# Designing a minibinder against a bacterial DUF1844 protein

This site on a bacterial DUF1844 domain-containing protein asks for several kinds of chemistry at once. Its helices expose phenylalanines and leucines, with acidic side chains at one end and a loop of mixed polar and nonpolar residues alongside. A binder has to cover the greasy surface while providing partners for any polar groups it takes away from water.

Target sequence: MEKTDFVELLHFLYILCWQALGKVPNPVSGKPEKNLQFAKRLIDILETLEVKTKGNLEEDEKTMLEDTLRDLRLNYVDEMSKEQSSDSSNNPESEQSQSKDEQGQTDNKNSDNS

Starting binder, 88 residues: SRFRTILRILGILLVEILGEMKDENGKPIISESQFENSFYQLYLLLKSLMKKAGFKISDEEAKKIYKEELKEAKKEFKKLVKKIDAAN

Predicted complex (target, then binder):
Amino acid sequence: MEKTDFVELLHFLYILCWQALGKVPNPVSGKPEKNLQFAKRLIDILETLEVKTKGNLEEDEKTMLEDTLRDLRLNYVDEMSKEQSSDSSNNPESEQSQSKDEQGQTDNKNSDNS
Amino acid sequence: SRFRTILRILGILLVEILGEMKDENGKPIISESQFENSFYQLYLLLKSLMKKAGFKISDEEAKKIYKEELKEAKKEFKKLVKKIDAAN
């Protein structure tokens, strides 16, 4: 029933990263505030945490961290792609050839249940 | 109080960590609003952990302390970011 202190730490980093991706409103400003550089730094921190805790997490903690990182990475790539297209792309180009096929398993855990 | 002391220390660390986040050109990347939100999330985490550890603090008292410590942390964050910008 109680969440572990590690899980609470993950939620802290997780919510900051979702806010930096512009997917969750910043409760201070009341609006989404995208900062992809900050999101990248938060993802890098979480990846370091995954490496440093390897072999020391309970199974549900490990699964939560792995699934969280997968979701954050995919959303980061998606947001980076949008910014490149909308910001500098006035050119008609056939960028449709880049693979936009994220694996479909990534968003099953994207419900905001946690 | 212990809650205030810990929150103050965490605020000092957060200022340094976020205020030193820079892009490739050495430019600070964290806005004041993002700093404030990060400090708010840190406050929520600390409150949760201390309550689980058995410390009694009412939500009203915790929020009062949070608002006071936020004002000081924001001031320090602005000062650091301005100093980094001026060095560029």

Every structure and every effect on binding described here comes from computation, not experiment.

The binder's second helix runs from the target loop around N26, across target L16 and F12, to target D5 and E8. Its first helix and the connecting loop cover target F38. Substitutions are always in the binder, and each variant is made from and compared with the incumbent, the best design so far.

## The second helix and the patch around target F38

The first variant is Q34→N/N37→Q/Q41→I/L42→M. In the starting binder, Q34 hydrogen bonds to target N35 and the E33 backbone, N37 hydrogen bonds to target Q19, and Q41 and L42 both lie against target F12. If these substitutions are introduced, the predicted verdict for binding is severe impairment. No reliable pose emerges, so the loss cannot be traced to a contact, though changing the length of the amides may misalign their hydrogen bonds.

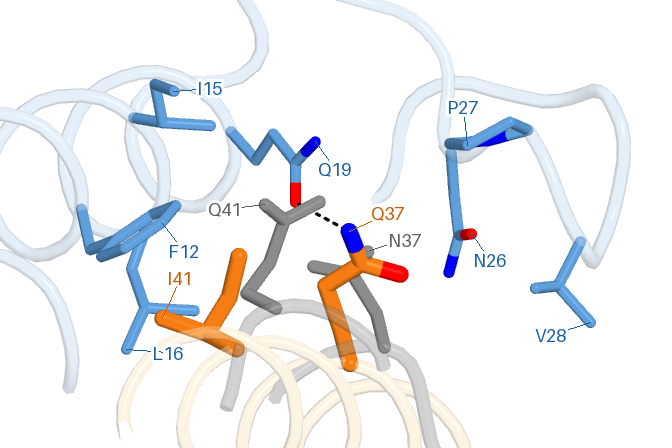
N37→Q and Q41→I, with old side chains in gray, new ones in orange, and target residues including F12, L16, Q19 and N26 in blue. Each close-up shows one of several predicted models, with close polar atoms joined by dashes; the discussion ignores those that don't recur across predictions.

L18→F/M21→E alters binder residues that rest on target F38, with M21 also reaching target R41. With this pair applied, binding is expected to be greatly reduced. The binder cannot be placed with confidence. Glutamate could in principle pair with arginine, but a charge and a bulkier ring may both fit poorly beside target F38.

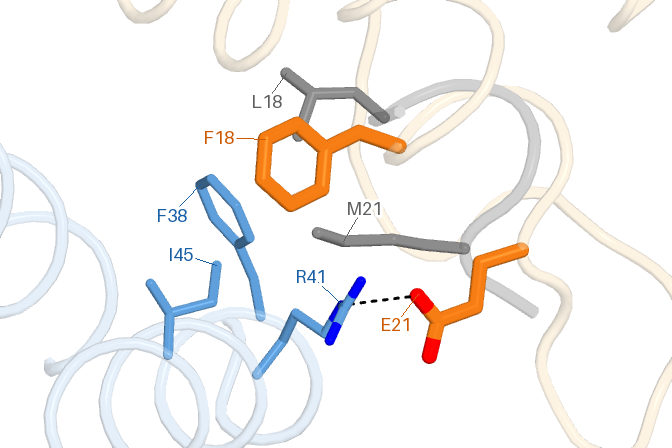
M21→E and L18→F beside target F38, R41 and I45.

L42→I/S48→E replaces a leucine that touches target F12 and a serine that hydrogen bonds to target E8. The prediction flags a possible large loss of affinity. There is no dependable structure to inspect, but repulsion between the new glutamate and target E8 is a plausible cause.

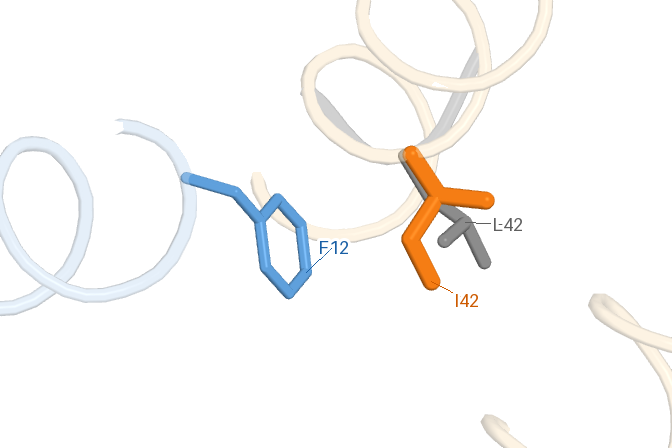
L42→I near target F12, with the variant laid onto the incumbent's pose.

I30→V/S38→A/Q41→L/L45→F spans the nonpolar surface. Binder I30 meets target F38, and binder S38 meets target L16; Q41 covers target F12, I15 and L16, and L45 covers target E8, L9 and F12. With these substitutions, predicted binding weakens. Most contacts persist, but the new F45 misses target F12 and binder L49 leaves target E8. The helix may sit less snugly with this mix of smaller and larger side chains.

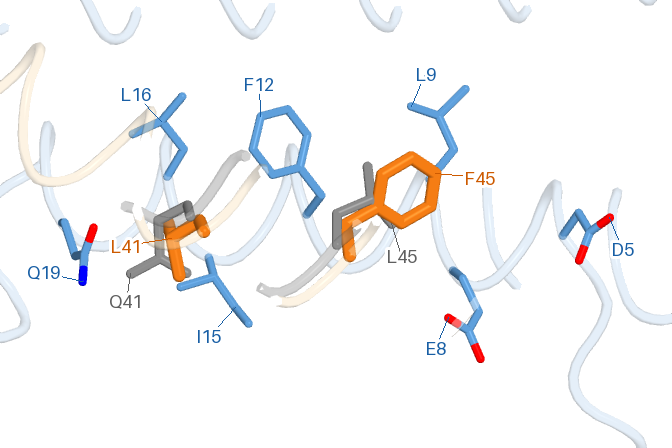
Q41→L and L45→F among target E8, L9, F12, I15 and L16.

## The acidic end and the polar loop

E36→P/K52→L changes both ends of the second helix. Binder E36 leans on target V28, while K52 forms salt bridges with target D5 and E8 and a hydrogen bond to the target K3 backbone. If the pair is introduced, the computed verdict is impaired binding. L52 merely rests against target E8, and although P36 still meets target V28, binder S33 and Q34 lose their hydrogen bonds to target E33. Lost charge pairing and proline's backbone constraints may both contribute.

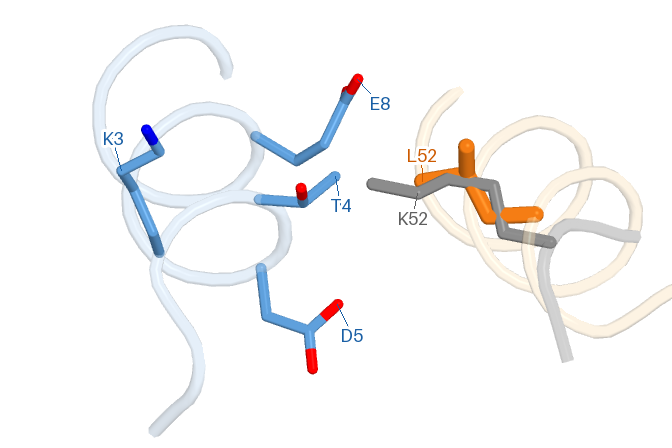
K52→L beside target K3, T4, D5 and E8.

In S31→N/Q34→S, the outgoing serine only grazes target E33, whereas the glutamine hydrogen bonds to that residue's backbone and to target N35. With both applied, modelled binding is sharply reduced. The pose is uncertain; serine at position 34 is probably too short to reach glutamine's partners.

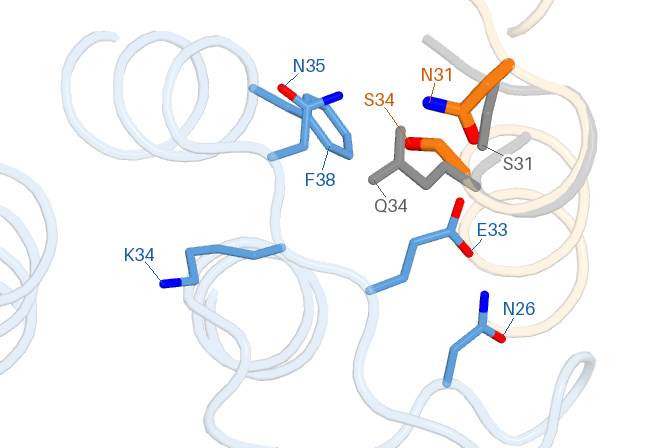
Q34→S and S31→N near target E33, N35 and F38, with the variant laid onto the incumbent's pose.

## Along the second helix

Next is K27→N/E36→D/S38→V/L45→F. Binder K27 has no lasting target contact, E36 touches target V28, S38 touches target L16, and L45 lies over target E8, L9 and F12. The prediction flags a possible affinity gain, and this variant becomes the incumbent, with all four substitutions carried forward.

Binder V38 now bridges target L16 and F38. D36 and F45 keep their predecessors' partners, and binder Y40 picks up target V28. Valine plausibly fills a nonpolar gap that serine leaves open, though its effect is not isolated. F45 also appears in an earlier losing variant, so any benefit it brings may depend on its neighbours.

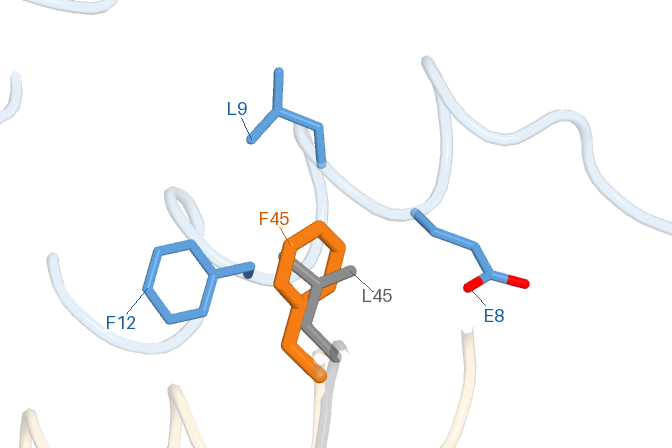
L45→F against target E8, L9 and F12.

D23→M/Q34→S/N37→T/K52→R starts from this new incumbent. Binder D23 brushes target Q37, Q34 hydrogen bonds to target E33 and N35, N37 hydrogen bonds to target Q19, and K52 pairs with target D5 and E8. With these changes, predicted binding weakens greatly. No trustworthy pose results. Shortening both amide side chains is a likely cause, and little can be concluded about the arginine.

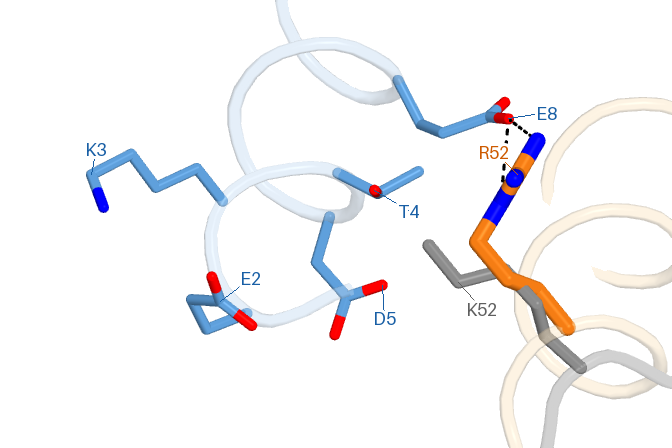
K52→R near target E2, K3, T4, D5 and E8.

L18→Y/V38→L/F45→N/K52→H reaches across the interface. Binder L18 and V38 share target F38, V38 also meets target L16, F45 covers target E8, L9 and F12, and K52 supplies the salt bridges. If the set is introduced, the expected verdict for binding is heavy impairment. The binder's placement is unresolved. Exchanging an aromatic ring for a small amide probably sacrifices packing, and histidine, mostly neutral, is a poor stand-in for lysine.

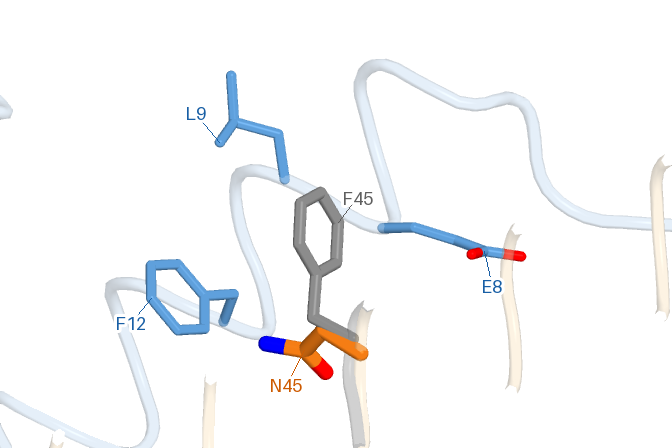
F45→N by target E8, L9 and F12, with the variant laid onto the incumbent's pose.

V38→A/Q41→N shortens the valine between target L16 and F38 and the glutamine on target F12 and L16. With both applied, binding is predicted to be much reduced. Binder A38 loses target F38 and only skims target F12 and L16, while N41 keeps its packing partners and adds a hydrogen bond to target Q19. That bond apparently cannot make up for the lost nonpolar contact.

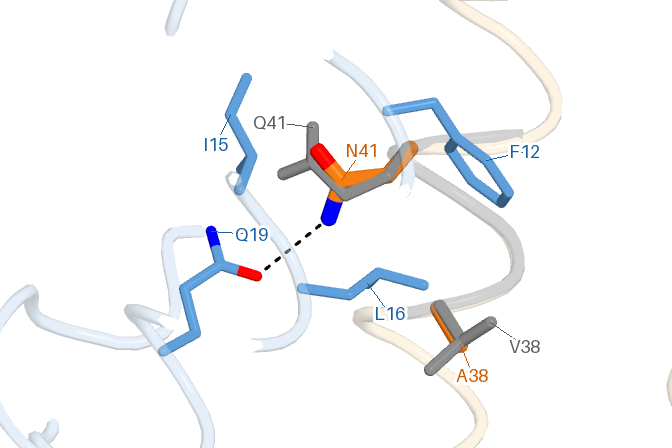
Q41→N and V38→A near target F12, I15, L16 and Q19, with the old binder laid onto the new pose.

## The binder loop, the centre and the acidic end

K22→E/I29→Y lies in the binder loop. K22 scarcely reaches target R41, while I29 rests on target Q37 and hydrogen bonds through its backbone to target N35. The computed flag on this pair is a possible affinity loss. Y29 keeps those contacts and adds target F38, and E22 has no stable partner. The contacts do not explain the loss, although a negative charge near target R41 evidently brings no salt bridge.

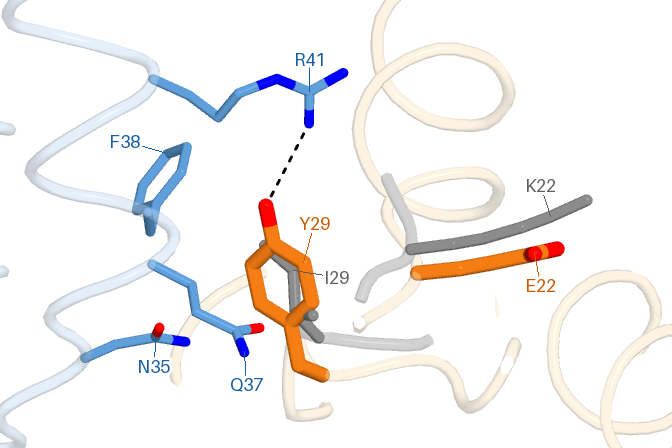
I29→Y and K22→E with target N35, Q37, F38 and R41.

Q41→W/K52→Y puts aromatics in place of the glutamine on target F12 and L16 and the lysine paired with target D5 and E8. With these substitutions, modelled binding weakens markedly. W41 extends to target I15, Q19 and P27 as well, but Y52 touches only target T4, and binder Q34 loses its bond to the target E33 backbone. Broader packing seems not to repay the missing polar interactions.

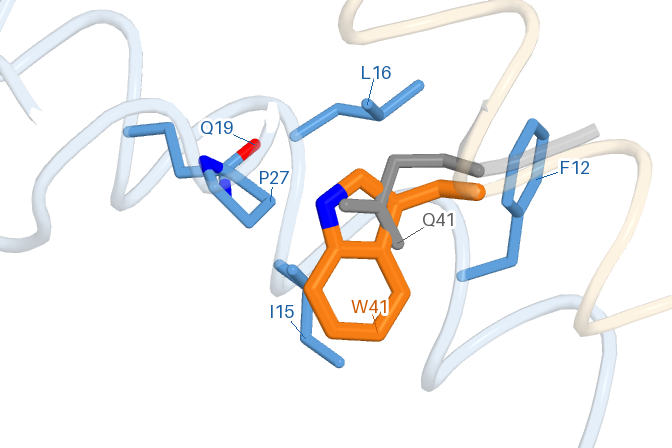
Q41→W among target F12, I15, L16, Q19 and P27.

L7→F/K52→R combines a first-helix position that has no steady hold on the target with that same salt-bridging lysine. If the pair is introduced, the predicted verdict for binding is improvement, and both substitutions pass into the incumbent.

R52 keeps the salt bridge to target D5 and gives up target E8, while gaining a hydrogen bond to the target K3 backbone and contact with target T4. Elsewhere, binder I29 gains target F38 and binder N37 gains target P27, although some contacts lapse, including binder L42 on target F12. Arginine's broad charged group may suit this mix of carboxylate and backbone, a benefit perhaps masked earlier by the changes at binder positions 34 and 37. F7 stays off the interface but could act through the binder's fold.

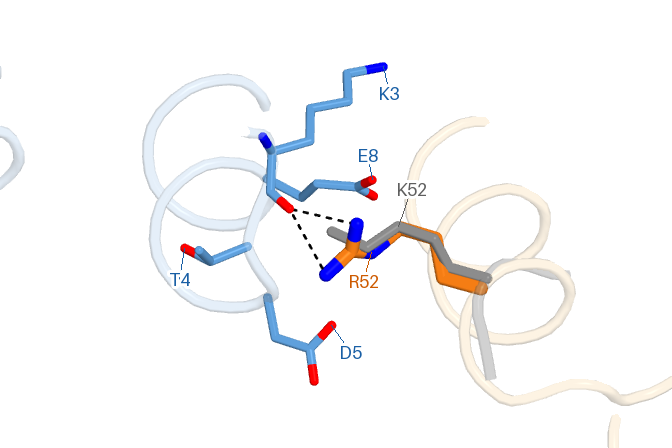
K52→R with target K3, T4, D5 and E8, the old binder laid onto the new pose.

## The nonpolar centre and its polar border

D23→F/V38→L enlarges the aspartate that grazes target Q37 and the valine between target L16 and F38. With both applied, computed binding is strongly reduced. F23 finds no steady partner. L38 retains valine's neighbours, but binder I29 loses its hold on target N35, Q37 and F38. Either larger side chain could be displacing the binder loop.

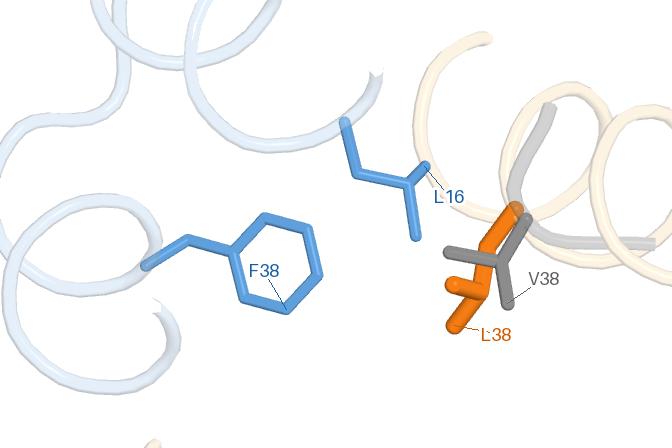
V38→L beside target L16 and F38.

V38→A/L49→I/K79→E/I84→V changes that same valine, a leucine on target D5, and two third-helix residues without regular target contact. The prediction flags a possible steep drop in affinity. A38 keeps target L16 but loses target F38, while I49 touches target D5 and E8. As in the earlier V38→A variant, an underfilled gap is the likeliest reading.

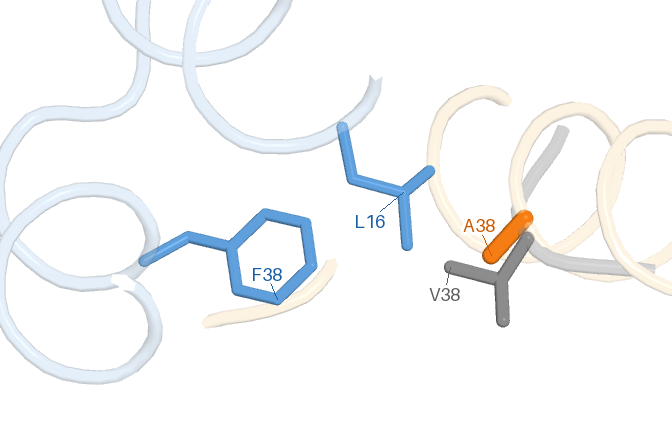
V38→A beside target L16 and F38.

In I30→W/S31→N/N37→M/K63→F, binder I30 starts on target F38, S31 just reaches target E33, and K63 is off the interface. Binder N37 hydrogen bonds to target Q19 and lies against target N26 and P27. With this set, predicted binding weakens substantially. W30 still meets target F38, and M37 contacts target L16, Q19 and N26 without the hydrogen bond. Binder Q34 also lets go of the target E33 backbone, suggesting that this border needs polar partners more than extra bulk.

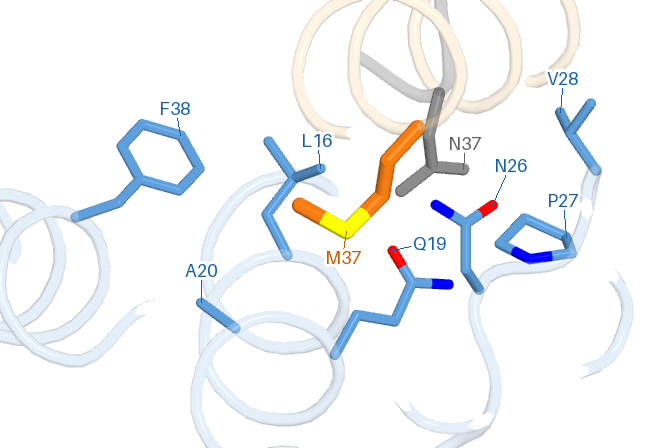
N37→M among target L16, Q19, N26 and P27.

F7→L/N27→K/D36→A/F45→L restores three starting residues and trims the aspartate on target V28. Binder F7 and N27 have no steady target partners, while F45 covers target E8, L9 and F12. If these are introduced, the modelled verdict is impaired binding. A36 still meets target V28, but L45 misses target L9, binder I29 leaves target F38, and binder N37 leaves target P27. The ring may cover its patch better in this background, though the other changes could share responsibility.

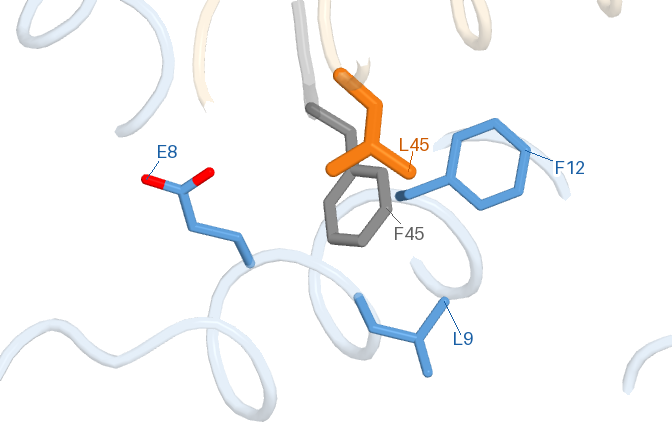
F45→L against target E8, L9 and F12.

L18→Y/I30→P/S33→G/K67→R replaces the leucine and isoleucine on target F38, the serine that hydrogen bonds to target N26 and E33, and a lysine outside the interface. With all four applied, binding is expected to be severely reduced. No pose is credible enough to interpret. Proline and glycine may disturb the entry into the second helix, and position 18 again carries an aromatic ring, as in earlier variants with unresolved poses.

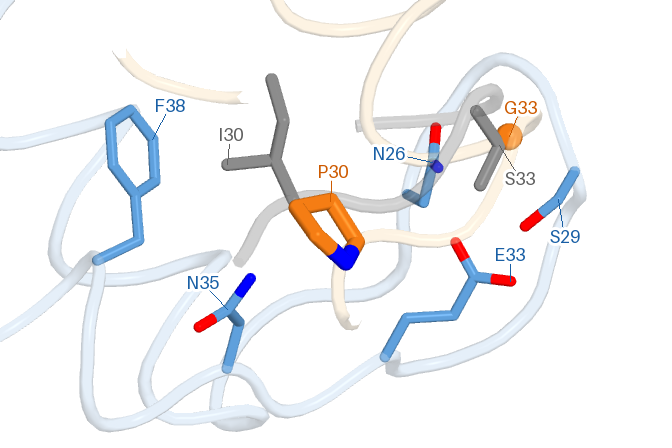
S33→G and I30→P near target N26, S29, E33, N35 and F38.

## The whole interface

The best design is the incumbent established by L7→F/K52→R. Relative to the start it carries L7→F/K27→N/E36→D/S38→V/L45→F/K52→R. Its predicted binding is far better, and its interface is modelled with confidence.

Final sequence: SRFRTIFRILGILLVEILGEMKDENGNPIISESQFDNVFYQLYLFLKSLMKRAGFKISDEEAKKIYKEELKEAKKEFKKLVKKIDAAN

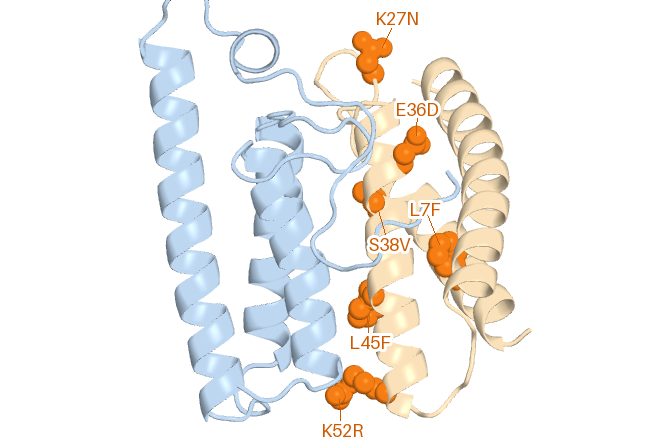
The final complex, with the target in pale blue, the binder in pale orange and side chains that differ from the start as orange spheres.

Since every variant combines substitutions, preferences at single positions are inferences. In the centre, the predictions favor valine at binder position 38, bridging target L16 and F38, and phenylalanine at 45, over target L9 and F12. They also favor keeping binder Q41 across target F12, I15 and L16, and the nonaromatic binder residues L18, M21, I29 and I30 around target F38.

At the polar border they favor binder S33, Q34 and N37, whose lengths appear matched to hydrogen bonds with target Q19, N26, E33 and N35. At the acidic end they favor serine at binder position 48, facing target E8, and a positive charge at 52, arginine in the best design, facing target D5.

The changes to avoid, on these predictions, are shrinking or enlarging binder V38, replacing the border amides, putting an aromatic at binder position 18, adding an acid beside target E8, and removing the charge at binder position 52. Variants that touch more of the target while giving up these interactions are still predicted to bind less well.